Mutating a nanobody against a Bacteroidota ketohydroxyglutarate aldolase

The starting design is a nanobody (VHH) that sits against the strands and an adjoining loop of its target, a ketohydroxyglutarate aldolase from Bacteroidota, or possibly one domain of it. Every structure and outcome here is computed, and none comes from measurement.

Target sequence: MKSIVITISETYLGSLRTVADELSQEGLMITNLFEFGVITGCAEDDVLEKLREHKEVLSLTEESQATIPPPDSPVQ

Starting nanobody: EVQLLESGGGLVQPGGSLRLSCAASGFTIYDYVMSWVRQAPGKGPEWVSGIIIRFDLTYYARSVEGRFTISRDNSKNTLYLQMNSLRAEDTAVYYCAKEANLLNPDSEDSRGHRGQGTLVTVSS

Computed backbone of the complex, before any changes:
């Protein structure tokens, strides 16, 4: 089970809920559905490849611990 | 009251750079998904870039990937967009947005907000 972020092509933003339902049927467990086509959730590795094949999916990124730049002003 | 105030827009030649800022008040950007959306004259809104600040996860539309960088300064509650290698097609009003979470649209935390925008014009 991998945590992922999916972006949806702007062409399909008018049917975003329908797209989300289709991805969920493929095995995506949706955690958040953001209004500009960012979908967060989790899925098994074999499901990731199926999700990438959808024409509505602009990108699919596995969430990782990214290198974070040092803060300019750490604490108030 | 939630407010988003964009700044940094202007006139720039193709190939140039601009840095947009978005000062947020009334909420802490750290806890939300923030994005930049642009709207060219006579066109619908186009999502440009987003960030899940808590996880430092950034995402870009294909049209700007490699040229634009979204970032933030949590201590100033401010979001940024560094725009490099600007092209005429980047001309638009740029909006900073707190993204709505459509799974629970009735809660205050799930509501979206955007500012009034800042104009970027890329022209010779």
């Amino acid at each position: 089970m991998k945590s992922i972020v999916i972006t949806i092509s702007e062409t399909y933003l008018g049917s975003l809920r329908t797209v989300a339902d289709e991805l969920s049927q493929e095995g995506l467990m949706i955690t958040n559905l953001f209004e500009f086509g960012v979908i967060t959730g989790c899925a098994e590795d074999d499901v990731l490849e199926k999700l990438r094949e959808h024409k509505e999916v602009l990108s699919l990124t596995e969430e990782s611990q990214a290198t974070i730049p040092p803060p300019d002003s750490p604490v108030q | 009251e939630v407010q988003l105030l964009e700044s940094g827009g202007g006139l720039v030649q193709p190939g140039g750079s601009l840095r947009l800022s978005c000062a947020a008040s009334g909420f802490t950007i750290y806890d939300y998904v923030m994005s930049w959306v642009r709207q060219a004259p006579g066109k619908g809104p186009e999502w440009v870039s987003g960030i899940i600040i808590r996880f430092d996860l950034t995402y870009y539309a294909r049209s700007v990937e490699g040229r634009f960088t979204i970032s933030r300064d949590n201590s100033k509650n401010t979001l940024y967009l560094q725009m490099n290698s600007l092209r005429a097609e980047d001309t638009a009003v740029y909006y900073c947005a707190k993204e709505a979470n459509l799974l629970n649209p009735d809660s205050e935390d799930s509501r979206g907000h955007r500012g009034q925008g800042t104009l970027v014009t890329v022209s010779s």

Residues are numbered sequentially along each chain, not by an antibody scheme. The binder's CDR3, from E99 to L103, runs along target residues N32 to F36, where a strand leads into a loop, and forms backbone hydrogen bonds with target L33 and E35. Binder V33 in CDR1 meets target F34, while framework residues V37 and W47 meet target F36. In CDR2, binder I52, L57 and Y59 gather around target V5 on another strand.

Each variant is compared with the parent sequence, meaning the best design so far. Its mutations are carried forward only if it improves on that parent.

1. Q: Binder E99 in CDR3 lies against target F34 and F36. What does E99V do? A: The mutation is predicted to be neutral and is not kept. Valine touches the same rings in a shifted pose. Binder F55 gains contact with target I4 and E62, and binder N101 bonds to the target T31 backbone, but the binder L102 backbone loses its hydrogen bond to target R17. These changes may offset one another.

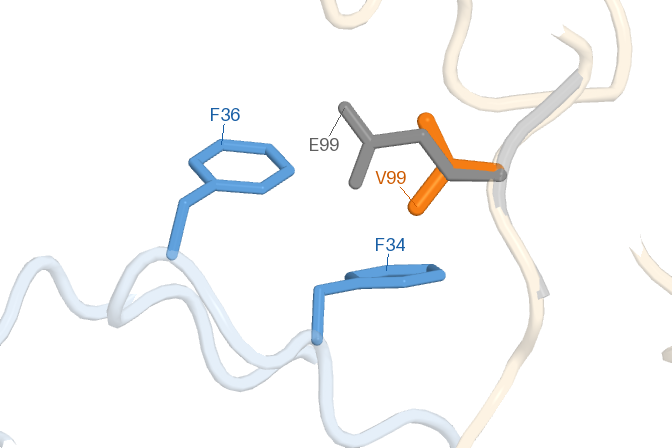
E99V with the old binder laid onto the new pose, showing the old side chain in gray, the new one in orange and target F34 and F36 in blue. The close-ups each come from a single predicted structure, whose polar contacts are dashed; the discussion ignores those that don't recur across predictions.

2. Q: Binder S35 in CDR1 grazes target F36, while binder N101 touches target F34 and hydrogen-bonds to target N32 and the L33 backbone. How does S35G+N101M fare? A: Predicted binding is weaker, and the parent sequence stays. No reliable pose emerges. Methionine cannot reproduce asparagine's hydrogen bonds, which is a plausible cause, though the glycine may also contribute.

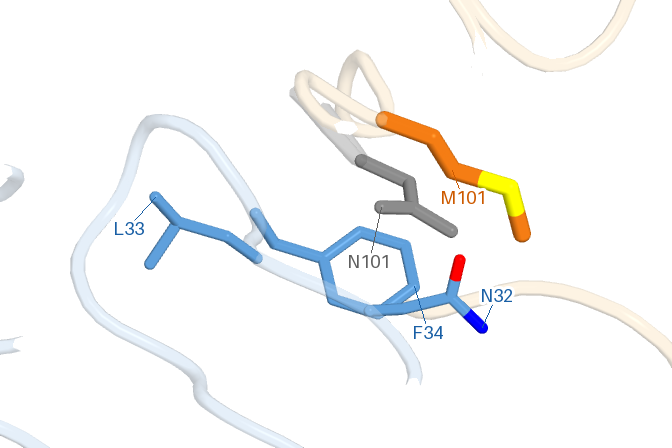
N101M with target N32, L33 and F34.

3. Q: Binder L102 rests against target L33 and E35, and its backbone hydrogen-bonds to target R17 and L33. What follows from L102W? A: It is expected to reduce affinity and is dropped. The variant cannot be placed on the target with confidence. The bulky indole may not fit where leucine does while leaving the backbones paired.

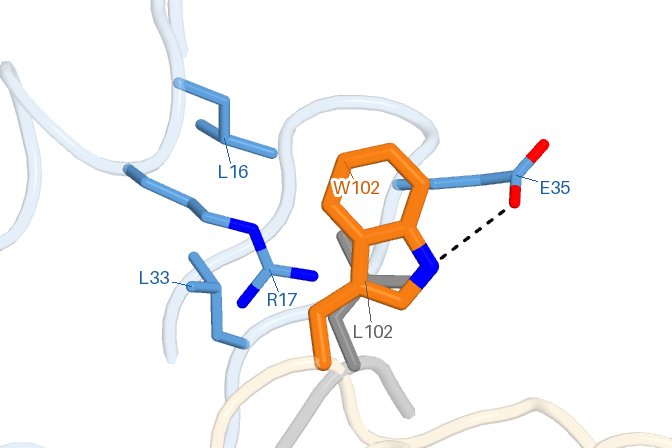
L102W with target L16, R17, L33 and E35.

4. Q: Binder A100 touches target E35 and hydrogen-bonds to it through the backbone. What is the effect of A100D? A: Predicted binding is about the same, so the parent stands. Aspartate gives up E35, perhaps through charge repulsion, and only brushes target L33 and F34. As the pose shifts, binder R54 forms a salt bridge with target E63 and binder F55 reaches target S3 and I4, which may compensate.

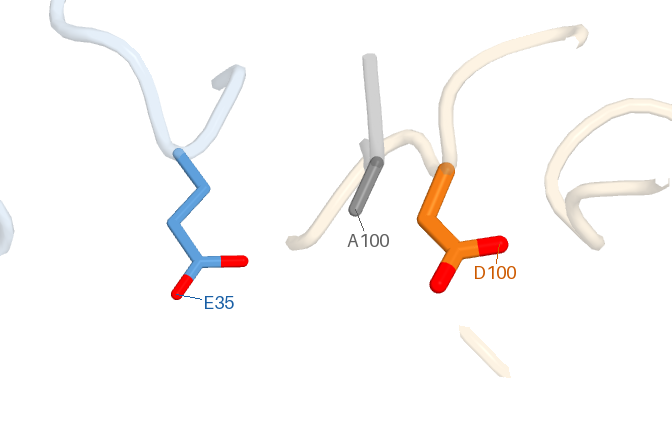
A100D with target E35.

5. Q: Binder Y59 contacts target V5 and T7. What happens when Y59F removes its hydroxyl? A: The change is predicted to be neutral and is not adopted. In a shifted pose, phenylalanine lies against target T7, F36 and V38. Binder R54 pairs with target E63, and binder N101 bonds to the target T31 backbone. The ring alone seems sufficient for this largely nonpolar patch.

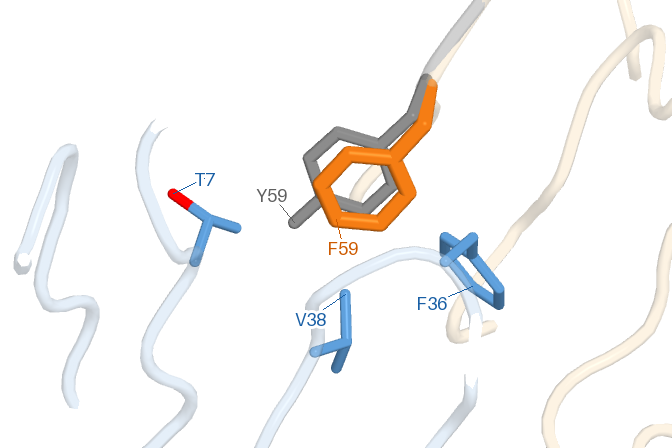
Y59F with target T7, F36 and V38, the old binder laid onto the new pose.

6. Q: Binder A100 has backbone hydrogen bonds with target E35, and binder L103 lies against target N32 and L33. What does A100Q+L103I bring? A: This variant is expected to be a stronger binder and becomes the parent sequence. Glutamine only skims target L33 and F34, while isoleucine keeps leucine's partners and adds target I30. The pose shifts, linking binder R54 to target E63 and binder N101 to the target T31 backbone. Wider hydrophobic contact from isoleucine could explain the gain, but neither mutation is tested alone.

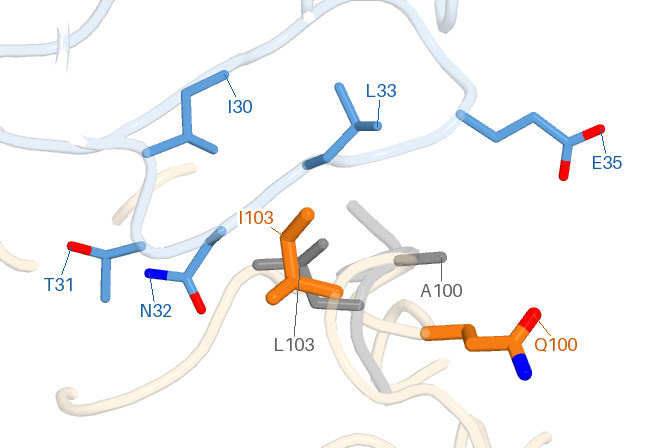
A100Q+L103I with target I30, T31, N32, L33 and E35.

7. Q: In the new parent, binder L57 sits against target V5 and T61. How does L57Y compare? A: Expected affinity is little changed, and leucine stays. Tyrosine trades those contacts for a hydrogen bond to target S59, and the shifted pose lets the binder Q100 backbone bond to target E35. In apparent exchange, binder V33 leaves target F36, binder R54 loses its salt bridge, and binder Y59 loses a hydrogen bond to target T7.

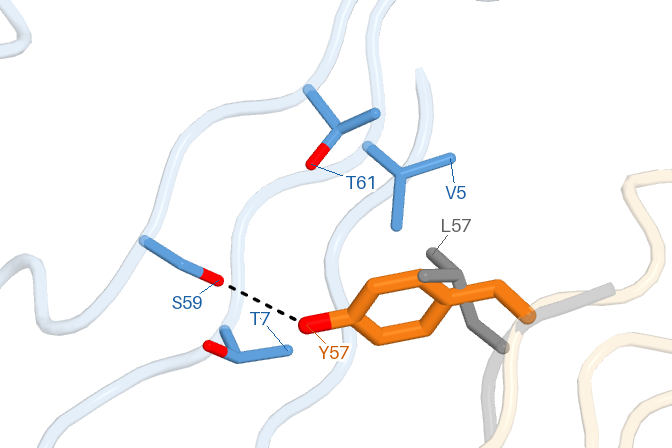
L57Y with target V5, T7, S59 and T61.

8. Q: The parent's Y59 now hydrogen-bonds to target T7 and lies against target T7, F36 and V38. What does Y59F do in this setting? A: It is predicted to be neutral, leaving the parent unchanged. Phenylalanine keeps the same neighbours without the hydrogen bond, which suggests that the ring matters more than the hydroxyl.

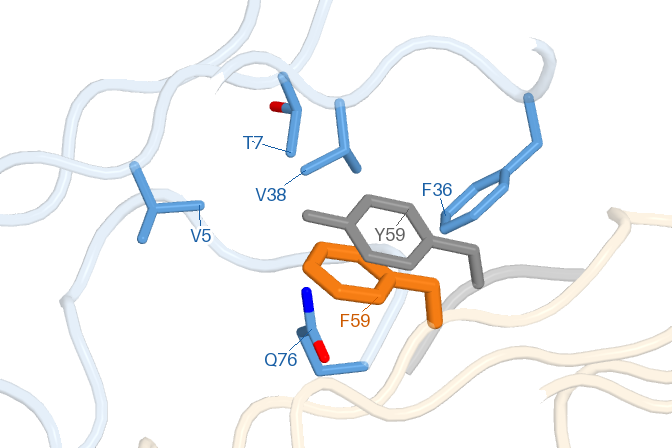
Y59F with target V5, T7, F36 and V38.

9. Q: Binder L57 spans target V5 and T61. What comes of L57A? A: The result is a predicted loss, and the variant is set aside. Alanine has no lasting contact with the target. The pose moves, separating binder I52 from target V38 and breaking the bond between binder Y59 and target T7. A methyl group is probably too short to reach across these strands.

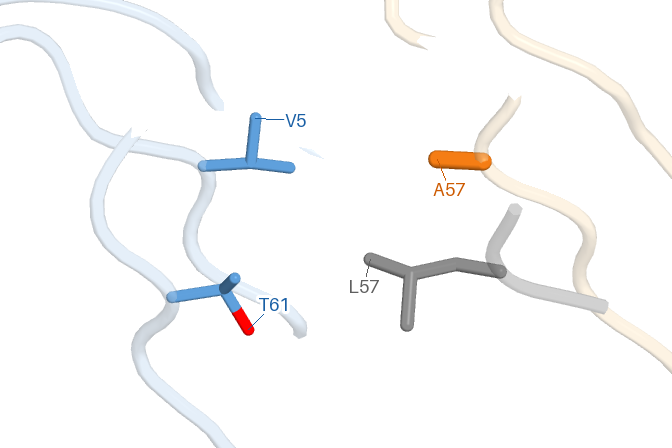
L57A with target V5 and T61.

10. Q: Binder R54 in CDR2 forms a salt bridge with target E63. How does R54N fare? A: Predicted binding is essentially unchanged, and arginine is retained. The pose shifts, and asparagine finds no steady partner. The bridge may be worth little overall, as is common when water competes for both charges.

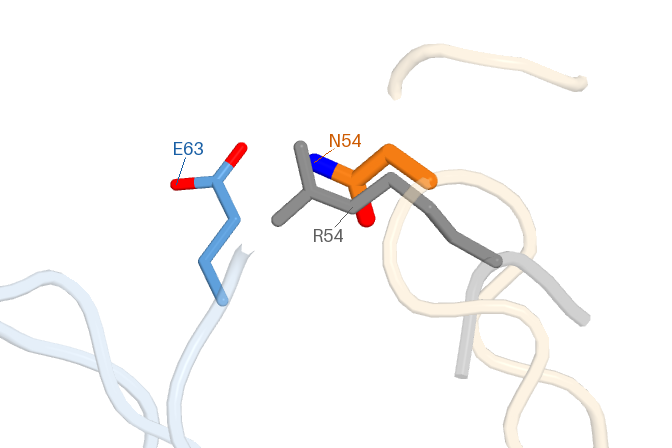
R54N with target E63.

11. Q: Binder L57 touches target V5 and T61, and binder N101 hydrogen-bonds to target N32 and the backbones of T31 and L33. What about L57V+N101A? A: The pair is predicted to be deleterious and is discarded. Its placement on the target is uncertain. Valine has less reach than leucine, and alanine has no side-chain hydrogen bonds, so either or both could be responsible.

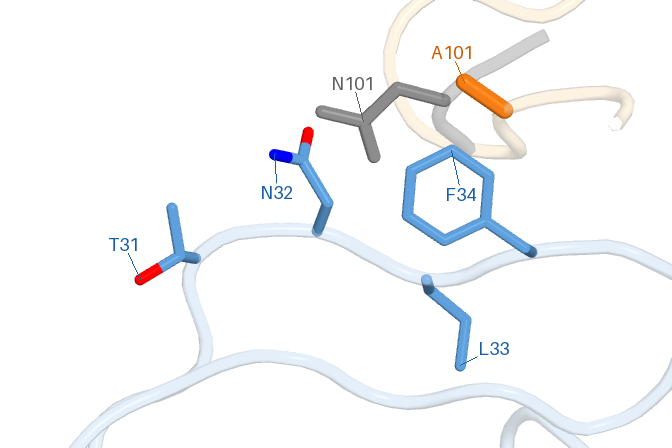
N101A with target T31, N32, L33 and F34.

12. Q: Binder S110 in CDR3 makes no persistent contact with the target. What is the effect of S110N? A: It is expected to enhance affinity, and it joins A100Q+L103I in the parent sequence. Asparagine makes no persistent contact either, so the interface contacts do not explain the gain.

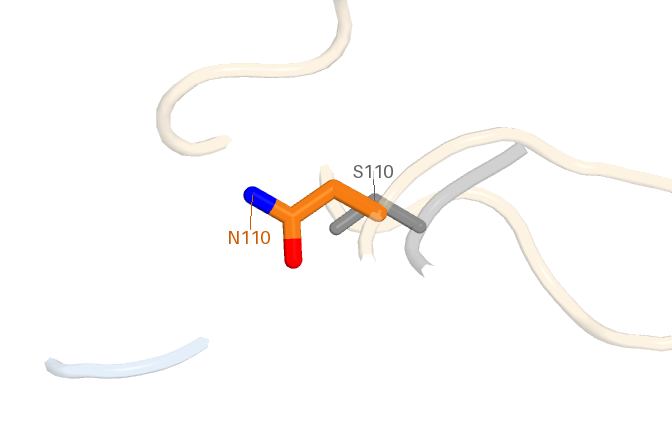
S110N, with no target residue near enough to be drawn.

13. Q: Binder E99 still rests on target F34 and F36. What does E99V do in the current parent? A: Here the variant is expected to be a weaker binder, so glutamate stays. Valine touches the same rings, leaving no clear cause in the contacts. The same mutation is neutral in variant 1, so its predicted effect appears to depend on the surrounding sequence.

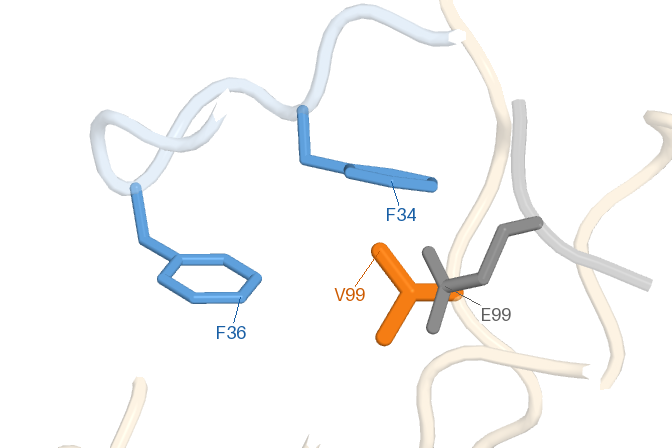
E99V with target F34 and F36.

14. Q: Binder Y59 bonds to target T7 and covers target F36 and V38, while binder I103 meets target I30, N32 and L33. What follows from Y59R+I103H? A: The predicted loss is large, and neither mutation is kept. No dependable pose is found. Both mutations bring charged or polar groups to largely hydrophobic patches, a likely penalty, although their shares cannot be separated.

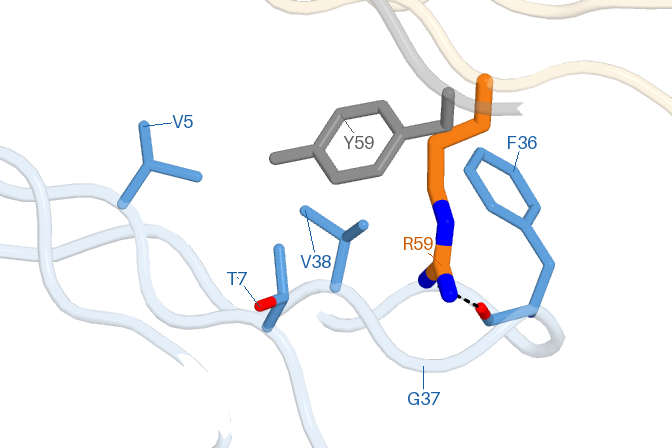
Y59R with target V5, T7, F36 and V38.

15. Q: Binder L57 contacts target V5 and T61. How does L57F compare? A: Predicted binding is weaker, and the parent is retained. In a shifted pose the ring touches target V5 and T7 but leaves T61, and binder Y59 loses its hydrogen bond to T7. That bond is also lost in neutral variants, so it is unlikely to be the whole cause. A ring may fit less well than leucine, with tyrosine in variant 7 compensating through its hydroxyl.

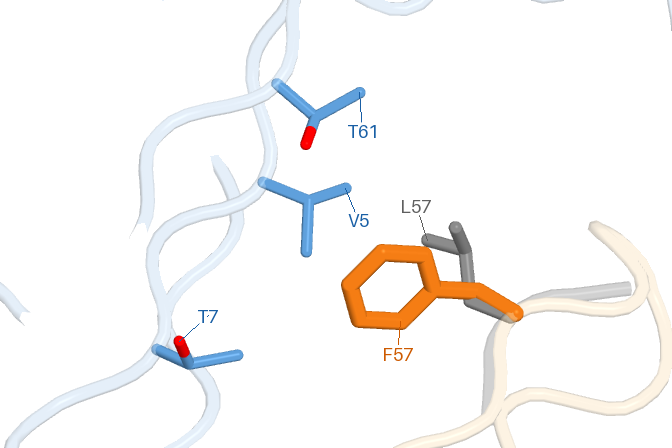
L57F with target V5, T7 and T61, the old binder laid onto the new pose.

16. Q: Binder Y59 lies across target T7, F36 and V38 and hydrogen-bonds to T7. What does Y59V do? A: It is predicted to be strongly deleterious and is dropped. Valine only just reaches target V38, and binder L57 loses contact with target T61. Since phenylalanine is tolerated here, the likely cause is the loss of the broad aromatic surface, which a small hydrophobic group cannot replace.

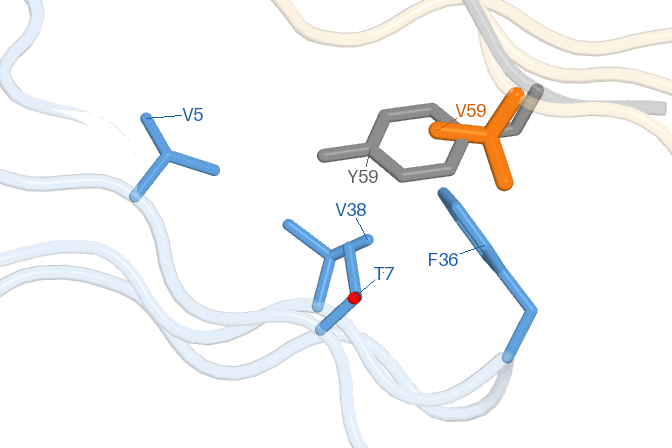
Y59V with target V5, T7, F36 and V38.

17. Q: Binder N101 hydrogen-bonds to target N32 and to the backbones of target T31 and L33. What comes of N101S? A: The mutation is predicted to be beneficial and enters the parent sequence. Serine gives up T31, keeps the bonds to N32 and L33, and touches target F34. Elsewhere, binder R54, F55 and R62 settle against target E63, T61 and E10, respectively. A smaller polar side chain may preserve the useful hydrogen bonds while letting the nanobody sit closer.

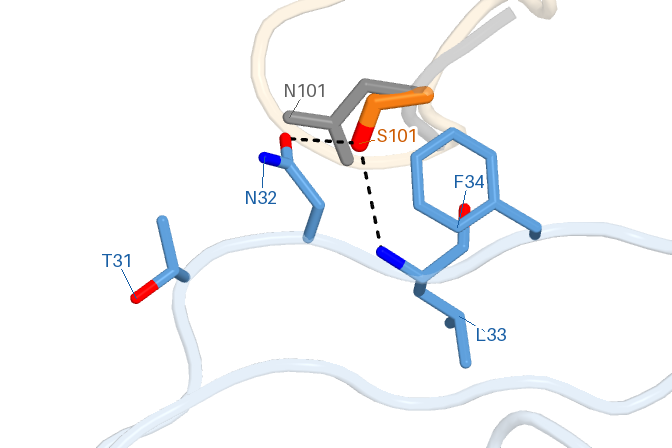
N101S with target T31, N32, L33 and F34.

18. Q: Binder V33 and E99 both lie against target F34 and F36. How does V33Q+E99D fare? A: It is expected to reduce affinity sharply, so the parent stands. The complex cannot be modelled with confidence. Glutamine brings a polar amide to the aromatic rings, and aspartate offers them less nonpolar chain than glutamate. Either change might spoil the fit.

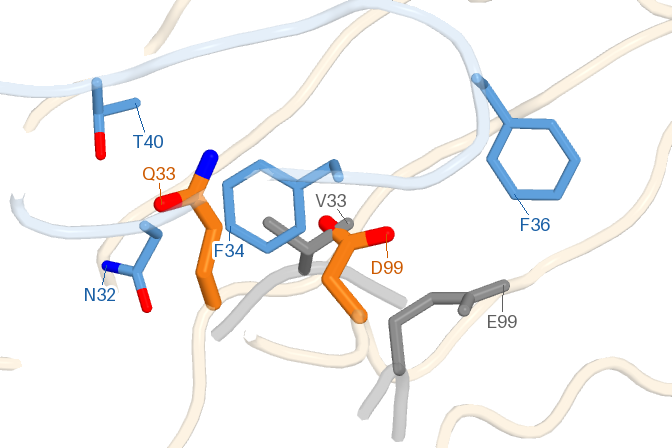
V33Q+E99D with target N32, F34, F36 and T40.

19. Q: Binder R54 now lies against target E63 as well as forming a salt bridge with it. What is the effect of R54S? A: Predicted binding stays about level, and the mutation is not taken up. Serine holds no steady contact, and binder I103 loses touch with target I30. As with R54N, the salt bridge appears dispensable.

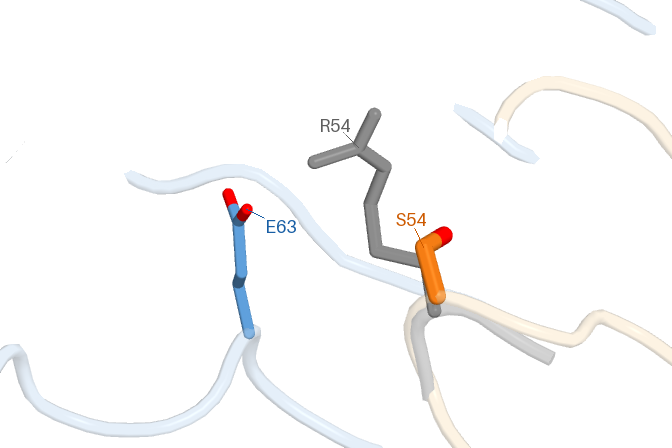
R54S with target E63.

The best design overall is variant 17, which carries A100Q+N101S+L103I+S110N. It is expected to be a much stronger binder than the starting design, and its interface is predicted with moderate confidence.

Final nanobody: EVQLLESGGGLVQPGGSLRLSCAASGFTIYDYVMSWVRQAPGKGPEWVSGIIIRFDLTYYARSVEGRFTISRDNSKNTLYLQMNSLRAEDTAVYYCAKEQSLINPDSEDNRGHRGQGTLVTVSS

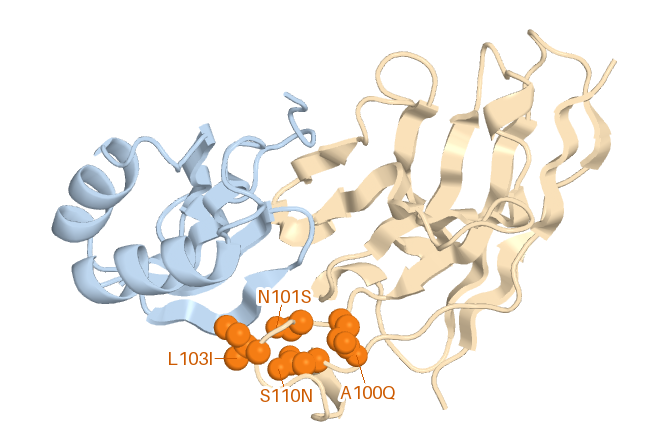
The whole final complex, with the target in pale blue, the binder in pale orange and the side chains that differ from the start as orange spheres.

The predictions favor a binder that follows the target's I30 to L33 strand with CDR3 and covers the neighbouring F34 and F36 rings. Binder position 101 does best with a small hydrogen-bonding residue, serine, facing target N32 and the L33 backbone. Leucine is preferred to tryptophan at 102, and isoleucine at 103 is favored in combination with glutamine at 100. Binder V33, W47 and E99 supply cover for the rings. Asparagine at 110 is also favored, for no evident structural reason.

In CDR2, the predictions favor an aromatic ring at binder position 59, tyrosine or phenylalanine, over target T7, F36 and V38. Leucine at 57 suits target V5 and T61, with tyrosine a tolerated alternative, while the charge at binder position 54 is optional. The predictions argue against valine at binder position 59, alanine or phenylalanine at 57, and valine at 99 once the other CDR3 changes begin to accumulate. On the less certain evidence of paired mutations, they also discourage nonpolar side chains at 101, aspartate at 99, and more polar or charged replacements at 33, 59 and 103.